# Reshaping a minibinder's interface with guanylate kinase

The target was a bacterial guanylate kinase, with this sequence: MPDRPDKGTGPERRVTSSGPLGMVVVISGPSGVGKSTICRRLLGRIPDAFLSVSCTTRTPGPGEVDGKDYWFIDRQQFEDGIRSGRFLEYAEVFGNLYGTPREPIQKAIQQGKVVVLEIDVQGGSQVKKVFPEAVLIFIMPPKEQALEDRLFGRAREDKATMERRLQQARKEIDAARRLYDHFVVNDELDKAVDEIVTIIEDRRRAVRSGLVEKSDDRGTQE

The starting design was a minibinder of 91 residues: MGFLNKIFGKLGLDSVDDITDEKAEDVVDLVMENPDYNGLPREDVAEAFTETLEASKAIGEELDPGDKFQHNREFIPDAAQAFEEKKKERQ

Predicted structure:
């Protein structure tokens, strides 16, 4: 375990400036839209990107590596973490707990890194409450038909399940329109990734300009 | 939705892919213990679950490996809604 950083939010930092120039980016989107592929591409494009490694109470599957795929912890450790506020968000899926640990993200922000979180809209809402400056990006399919083609293939014959999953996707899109800062259509992967990189770099410039602007009451550099 | 997570945990199931035909029958048996659904014919609950499970496994085969977590999470309300649709059909 790395040592706890001693760069807390002491009174002096509250008065003048925010400190490190890191940021949090949330990537959400309906199943099949390509979120995981986009996140992997962002890590290759942004040298100081950090992908959060989640905690889980399930046992490792074949080939999974502790600290890389997940932090595999027992249920008591996870529940202690809930009570002590260690998680930005968590959920139960198939009887196992999964959660986004807060400390590694805070450390990465203090180191000036771009923290990428791949989570759903509900998780994005929780992250925004903790990090109001978080950039929330929602990945859109180019058309509903493109999502159908990716998700269903031959399963298209089961209309009831198809309709339920499409309705889930529509609800998530509607929720995102009320909450998320940016919408990026994934029609061509490279173009979608380029757009997201631009959003991230524009936000980094705005944060760095604001920090310099506030440091001495010198006025705006631009 | 919470009840299905409890059932899956009780049966040691970690994902959609872990649900064999035998485990699906065990899930249906436990769903039939829920007062919300025990008024339905067991065959309706079984059909709802089995059809949803088969479709979900087919969807999962088309997904990037990184999408499997969200897929498993989405299966739970999908299956619960399938049970609700059977209730509506009989009411």
């Amino acid at each position: 375990m790395p040592d706890r950083p001693d760069k807390g939010t002491g009174p002096e930092r509250r008065v003048t400036s925010s400190g490190p120039l890191g940021m949090v980016v949330v990537i959400s989107g309906p199943s099949g839209v390509g979120k995981s592929t986009i996140c992997r591409r962002l890590l290759g494009r942004i040298p100081d990107a950090f992908l959060s490694v989640s905690c889980t109470t399930r046992t490792p599957g074949p080939g999974e590596v502790d600290g890389k795929d997940y932090w595999f912890i027992d249920r008591q450790q996870f529940e202690d973490g809930i009570r002590s506020g260690r998680f930005l968000e968590y959920a139960e899926v198939f009887g196992n707990l999964y959660g986004t640990p807060r400390e590694p993200i805070q450390k990465a922000i203090q180191q000036g890194k771009v923290v990428v979180l791949e989570i759903d809209v509900q998780g994005g809402s929780q992250v925004k409450k903790v990090f109001p400056e978080a950039v929330l990006i929602f990945i859109m399919p180019p058309k509903e038909q493109a999502l159908e083609d990716r998700l269903f293939g031959r399963a298209r014959e089961d209309k009831a399940t198809m309709e339920r999953r499409l309705q889930q996707a529509r609800k998530e899109i509607d929720a995102a329109r009320r909450l998320y800062d940016h919408f990026v259509v994934n029609d061509e992967l490279d173009k979608a990734v380029d757009e997201i990189v631009t959003i991230i770099e524009d936000r980094r410039r705005a944060v760095r300009s604001g920090l310099v602007e506030k440091s001495d009451d010198r006025g705006t550099q631009e | 939705m919470g009840f299905l997570n409890k059932i899956f945990g009780k049966l040691g199931l970690d994902s959609v892919d872990d649900i064999t035909d035998e485990k699906a029958e065990d899930v249906v048996d436990l769903v039939m213990e829920n007062p919300d659904y025990n008024g339905l014919p067991r065959e309706d609950v079984a059909e709802a679950f089995t059809e949803t499970l088969e479709a979900s496994k087919a969807i999962g085969e088309e997904l990037d490996p990184g999408d499997k977590f969200q897929h498993n999470r989405e299966f739970i309300p999908d299956a619960a809604q399938a049970f609700e649709e059977k209730k509506k059909e009989r009411q």

All structures and outcomes here were computed rather than measured, so real binding may differ.

The site had three main parts. The target's Phe94 loop met binder helix 1, the loop after it and helix 4. Helix 4 also reached a polar region around the target's Gly29 to Thr37 and Asp120. Binder helices 3 and 4 lay against the target's largely helical stretch from Arg150 to Glu172. Each step below was made on the best design so far and compared with it.

## Helix 4 and the surfaces around it

Step 1 combined N5K, G9E, T52A and Q70D, and predicted affinity fell sharply. Binder Asn5 had hydrogen bonded to the backbone of target Glu92 and Phe94, and binder Gln70 to target Lys35 and the Gly29 backbone. Their replacements formed salt bridges with Glu92 and Lys35 but gave up the backbone bonds, while binder Ala52 lost threonine's hydrogen bond to target Arg164. Charge pairing may have been a poor substitute, though no mutation could be blamed alone.

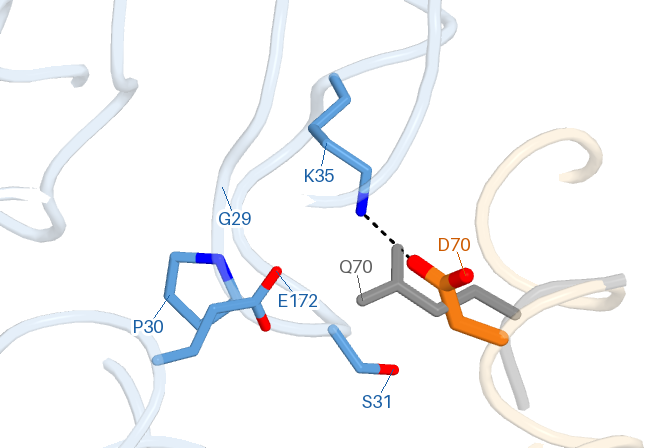
Q70D near target Gly29, Ser31 and Lys35, with the old side chain gray, the new one orange and target residues blue. Only one of the repeated predictions is pictured each time, with dashes for its possible hydrogen bonds; only those that persist from model to model count as bonds in the text.

Step 2 tried F69L alone, and the modelled interaction got stronger. Binder Leu69 rested against target Val93 and Tyr98, just as phenylalanine had, so the contacts did not explain the gain. The smaller, more flexible side chain may have fitted this hydrophobic patch more comfortably. F69L was carried forward.

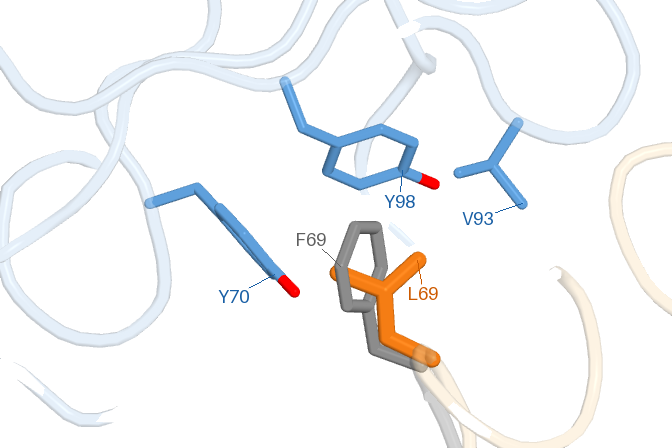
F69L beside target Tyr70, Val93 and Tyr98.

In step 3, A55E, I59L, R73Y and E74P gave a far poorer predicted binder. The variant could not be placed reliably on the target, leaving its contacts unknown. Beforehand, binder Arg73 and Glu74 had formed salt bridges with target Asp120 and Arg165, respectively. Both binder charges were removed, and proline, which lacks a backbone amide hydrogen, may also have disturbed helix 4.

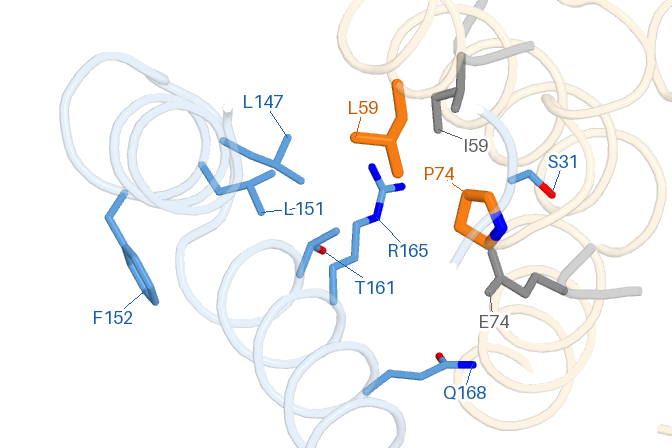
E74P and I59L, with target Ser31, Leu151, Phe152, Arg165 and Gln168.

Step 4, S15N, was predicted to be harmless but brought no gain. Serine and asparagine at this binder loop position both only grazed target Phe94, so swapping one small polar group for another changed little. The mutation was set aside.

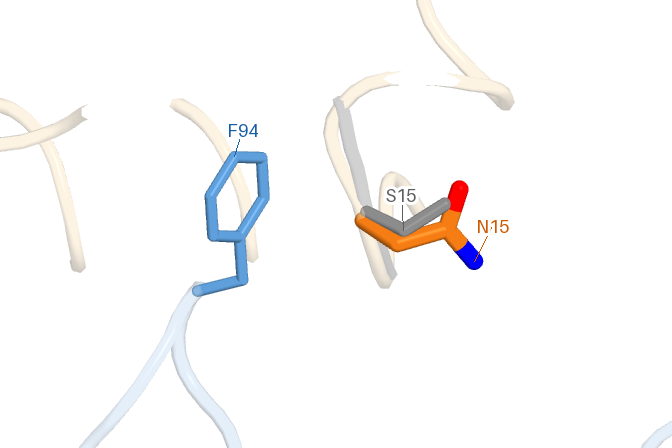
S15N beside target Phe94.

Step 5 introduced E74Y, and predicted affinity decreased. Binder Glu74 had hydrogen bonded to target Ser31 and paired with Arg165, although it sat near the like charge of target Glu172. Tyrosine replaced that repulsion with a hydrogen bond and lay against target Arg165 and Gln168, but lost the Ser31 bond and the salt bridge. Those seemed to be worth more than the new contacts, including others that appeared elsewhere.

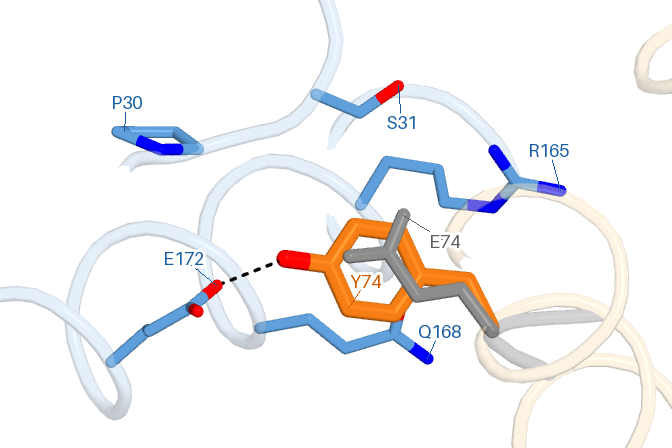
E74Y among target Ser31, Arg165, Gln168 and Glu172.

## The Phe94 loop and the stretch around Phe152

With N5Y, L63F and I76V in step 6, the modelled interaction became much weaker. Binder Tyr5 lay across target Glu92, Phe94 and Gly95 but lacked asparagine's hydrogen bond to the loop backbone. Binder Phe63 pressed against target Ser31 and Gly32, and binder Val76 still touched Phe94. The lost bond or the added bulk could have been responsible.

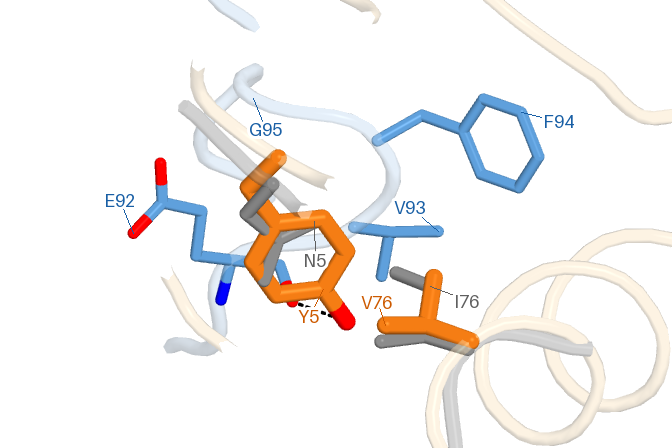
N5Y and I76V around target Glu92, Val93, Phe94 and Gly95.

Step 7 made I19M, D67E and N72P, a set predicted to be very harmful. No dependable arrangement of the complex emerged. Binder Ile19 and Asn72 had both touched target Phe94, and binder Asp67 had paired with target Lys35. A proline within helix 4 was again a plausible culprit, but it was not tested alone.

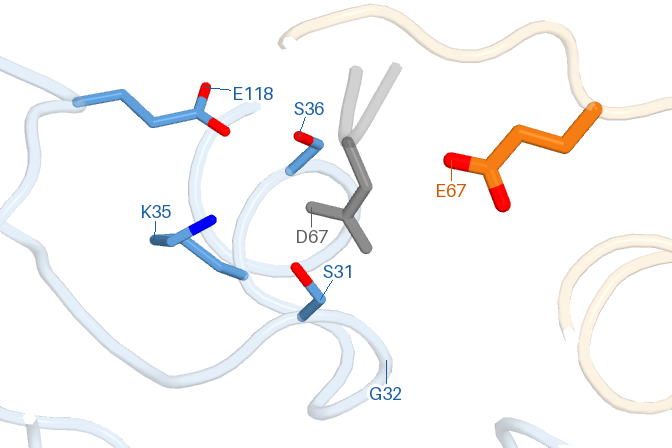
D67E, with the variant laid onto the earlier design's pose, near target Ser31, Lys35, Ser36 and Glu118.

Step 8 brought together G9Y, E62R and P77M, and predicted affinity increased. All three binder positions had previously made only glancing contact. Now Tyr9 rested on target Gly95 and Met77 on target Gln168, while Arg62 hydrogen bonded to the backbone of target Leu151 and Phe152 and lay along Phe152 and Gly153. The larger side chains appeared to reach underused surface, although binder Asp78 lost its salt bridge to target Arg164. All three mutations were kept, their separate contributions unknown.

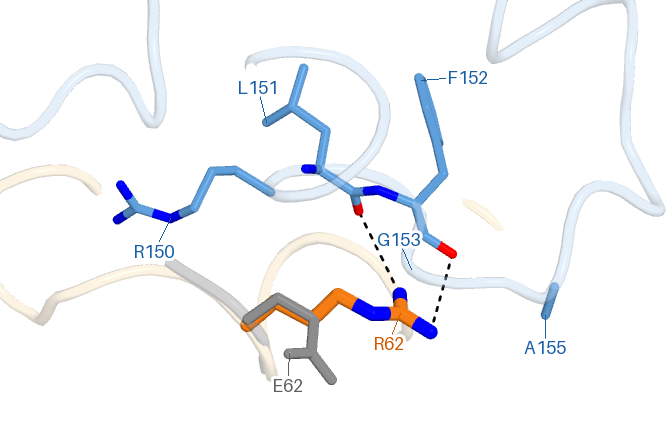
E62R beside target Arg150, Leu151, Phe152 and Gly153.

E51K, in step 9, left predicted affinity about where it was. A lysine near target Asp158 might have formed a salt bridge, but it only brushed that residue and Thr161, and binder Ala55 lost its packing against Asp158. The position was probably too peripheral for its charge to matter, and the binder retained Glu51.

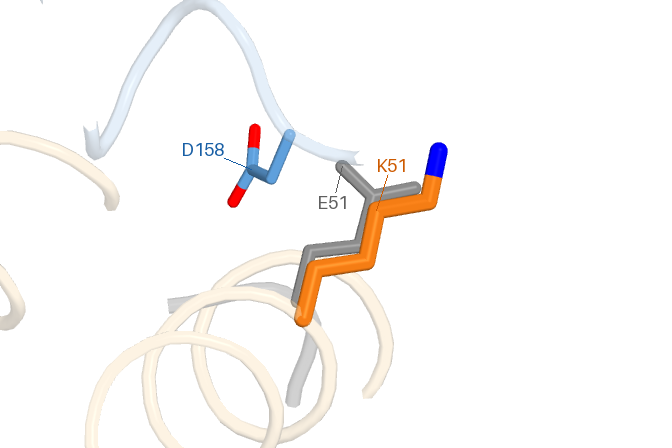
E51K near target Asp158.

Step 10 tested N5M, D14L, D64L and I76V, which greatly weakened the modelled interaction. Binder Met5 still touched target Glu92 but lost the bonds to the Phe94 and Gly95 backbone. The leucines gave up the hydrogen bonds from binder Asp14 to target Asn96 and from binder Asp64 to target Thr37, while binder Val76 stayed on Phe94. Nonpolar side chains seemed ill suited to these polar partners, though the mutations were not separated.

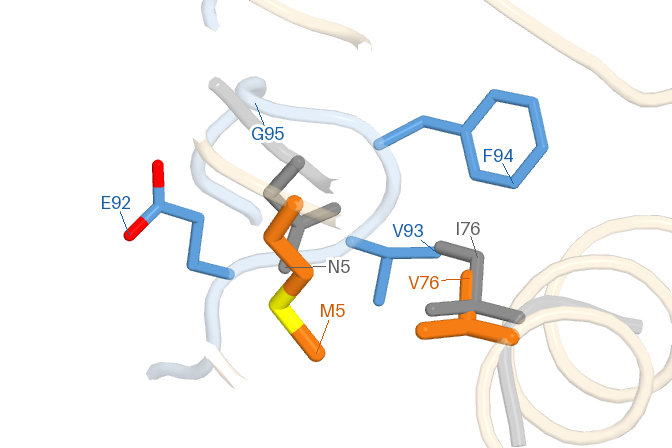
N5M and I76V with target Glu92, Val93, Phe94 and Gly95.

Step 11 combined G2E, S15N, V16I and P65E, giving a better predicted binder. Binder Ile16 met target Phe94 as valine had, with slightly more hydrophobic surface to offer. Binder Asn15 remained marginal, and neither glutamate made lasting contact with the target. Elsewhere, binder Asp67 settled against target Ser31 and no longer sat close to the negative charge of target Glu118. The contacts did not single out a cause, and all four mutations entered the best design so far.

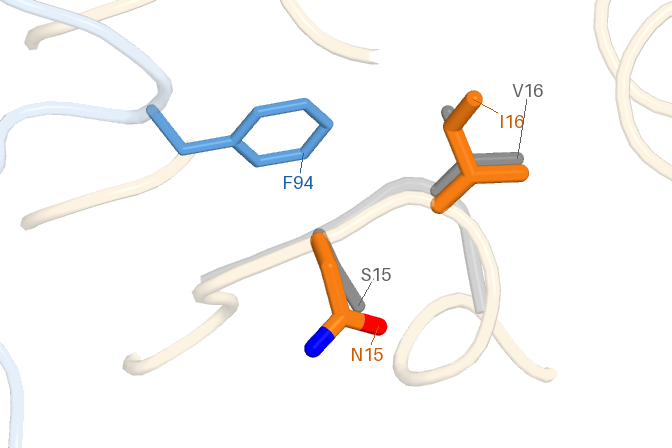
V16I and S15N beside target Phe94.

## The Ser31 loop and the Val93 and Tyr98 patch

After N5M, R62N, Q70T and R73F in step 12, predicted affinity dropped steeply. Binder Met5 again lacked the bonds to the target's loop backbone. Binder Asn62 kept a bond to target Leu151 but no longer lay along Phe152 and Gly153. Binder Thr70 lost glutamine's bonds to target Gly29, Lys35 and Glu172, and binder Phe73 touched target Val93 but could not pair with Asp120. Any of these losses could have contributed.

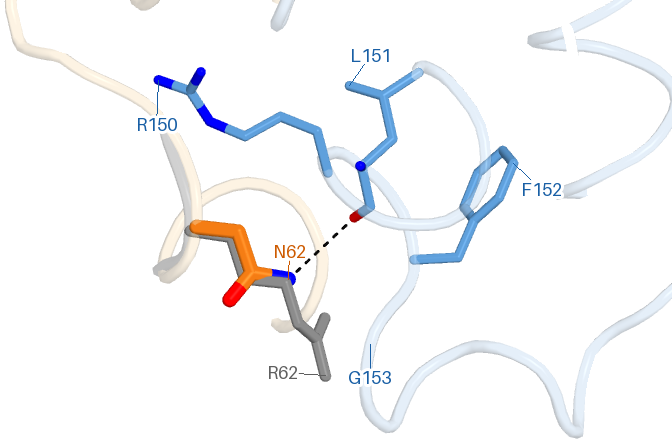
R62N beside target Arg150, Leu151, Phe152 and Gly153.

Step 13 made the single mutation G66L, and the modelled interaction got far weaker. Binder Gly66 had only skimmed target Ser36 and Glu118. Leucine made firmer contact with Ser36, but binder Asp67 came away from target Ser31, and binder Ile76 from target Val93. Losses so far apart along helix 4 suggested that the bulky side chain had shifted how the helix sat.

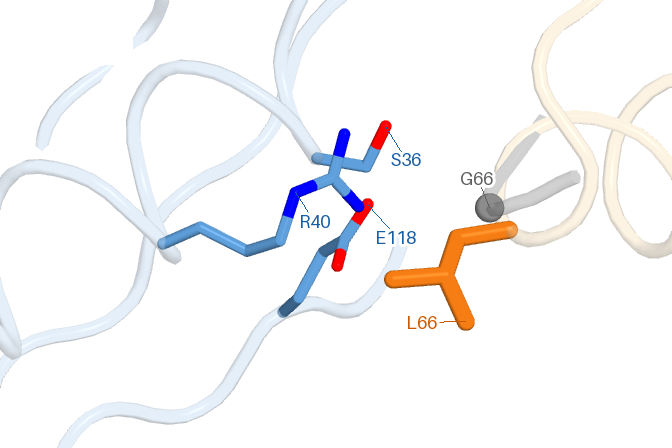
G66L near target Ser36, Arg40 and Glu118.

Step 14 introduced N15Y, E51N, L69R and Q70N, producing a much poorer predicted binder. Binder Arg69 found a salt bridge with target Glu89 and stayed against Tyr98, but left Val93. Binder Asn70, one methylene shorter than glutamine, made none of the earlier hydrogen bonds, which suggested that reach mattered as well as the amide group. Binder positions 15 and 51 stayed at the fringe and seemed less likely causes.

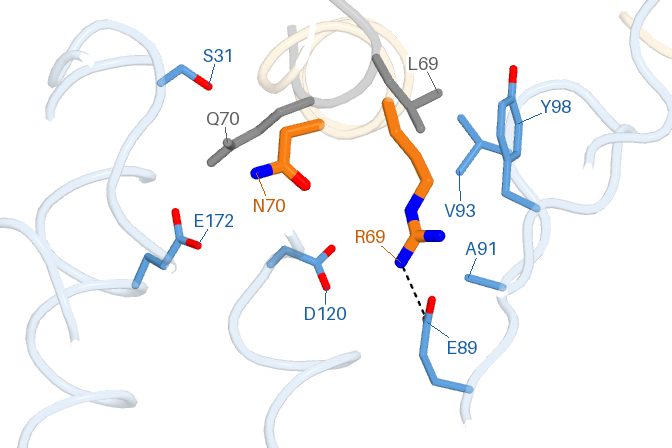
L69R and Q70N among target Ser31, Glu89, Val93, Tyr98 and Glu172.

In step 15, E51A, L69A and E85K were together predicted to be strongly harmful. Binder Ala69 hardly reached target Val93 and lost Tyr98 entirely. Binder Lys85 gave up glutamate's salt bridge with target Arg164, while binder Ala51 remained peripheral. An underfilled hydrophobic patch and a broken charge pair were both reasonable explanations.

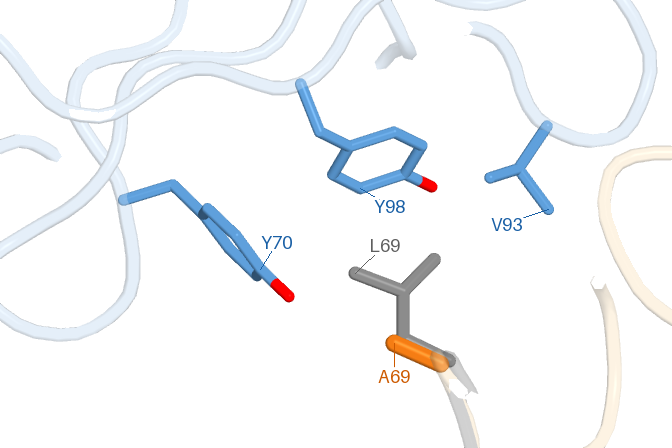
L69A beside target Tyr70, Val93 and Tyr98.

## The edges near Gly95 and Arg164

Step 16 tried F8L, Y9V and M77K, and predicted affinity decreased greatly. Binder Leu8 and Val9 still touched target Phe94 and Gly95, respectively, but without the broad faces of aromatic rings. Binder Lys77 scarcely met target Gln168, where methionine had packed. Binder Asn5, Asp14 and Ile76 also lost some packing, consistent with a looser fit around the Phe94 loop.

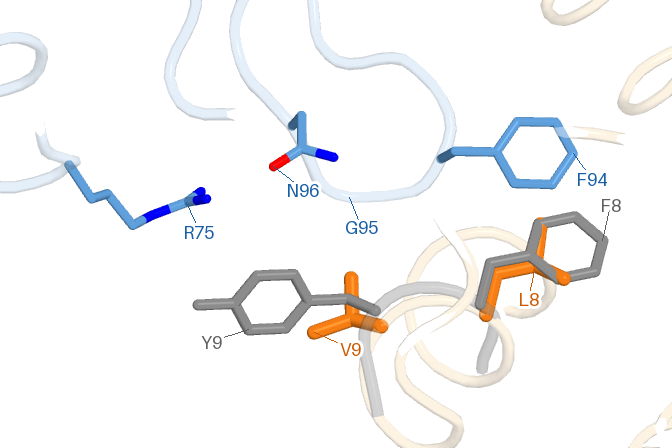
Y9V and F8L with target Arg75, Phe94, Gly95 and Asn96.

With I16M, E51M and A82F in step 17, the modelled interaction weakened. Binder Met16 only grazed target Phe94, against which isoleucine had sat firmly, and binder Met51 stayed marginal near target Asp158. Binder Phe82 gained contact with target Arg164. The looser packing on Phe94 may have outweighed that gain, although no mutation was isolated.

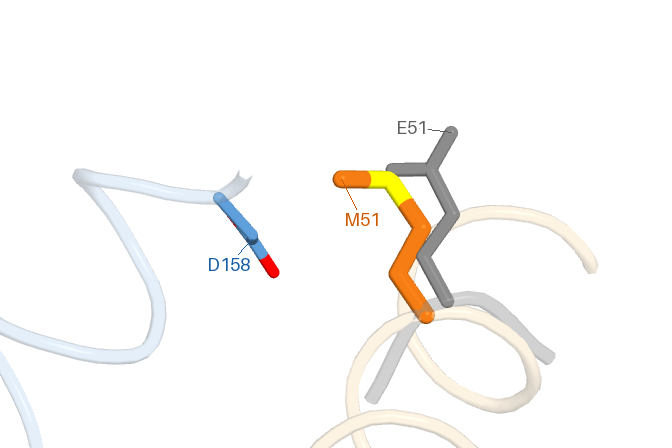
E51M near target Asp158.

## The interface as a whole

The best design overall came from step 11 and was a far better predicted binder than the start. It carried G2E, G9Y, S15N, V16I, E62R, P65E, F69L and P77M, and its interface was predicted with confidence.

Its sequence was: MEFLNKIFYKLGLDNIDDITDEKAEDVVDLVMENPDYNGLPREDVAEAFTETLEASKAIGERLDEGDKLQHNREFIMDAAQAFEEKKKERQ

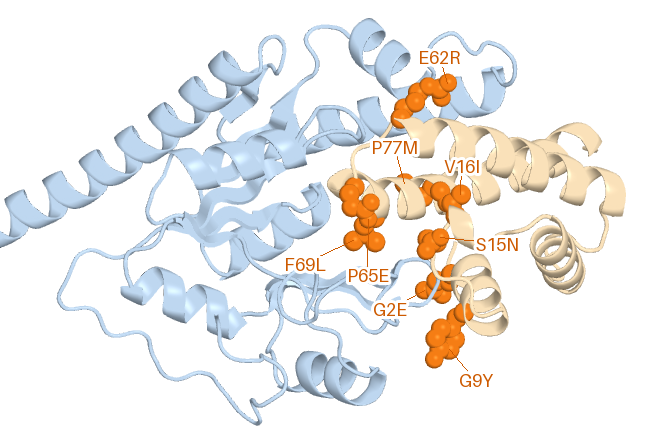
The final complex, with the target pale blue, the binder pale orange and side chains that differ from the start as orange spheres.

The predictions favored a largely hydrophobic enclosure for target Phe94, built from binder Phe8, Ile16, Ile19, Phe75 and Ile76. Beside it, binder Asn5 and Asp14 supplied hydrogen bonds, and binder Tyr9 covered target Gly95. On the target's Val93 and Tyr98 patch, they favored a medium aliphatic residue at binder position 69, where leucine gave the only gain traced to a single mutation.

Along binder helix 4, they favored polar side chains with the reach and charge to meet their partners: Asp67 for target Lys35, Gln70 for target Gly29, Lys35 and Glu172, Arg73 for target Asp120, Glu74 for target Ser31 and Arg165, and Asp78 and Glu85 for target Arg164. Long side chains at binder positions 62 and 77, arginine and methionine, extended the interface at target Phe152 and Gln168. Among these, only Glu74 was tested alone, so the others rested on grouped mutations or modelled contacts.

The predictions argued against bulk at binder Gly66 and, less directly, against prolines at binder positions 72 and 74 or the loss of the backbone hydrogen bonds made by Asn5 and Gln70. They favored adding contact at underused edges while keeping the polar contacts at the center in place.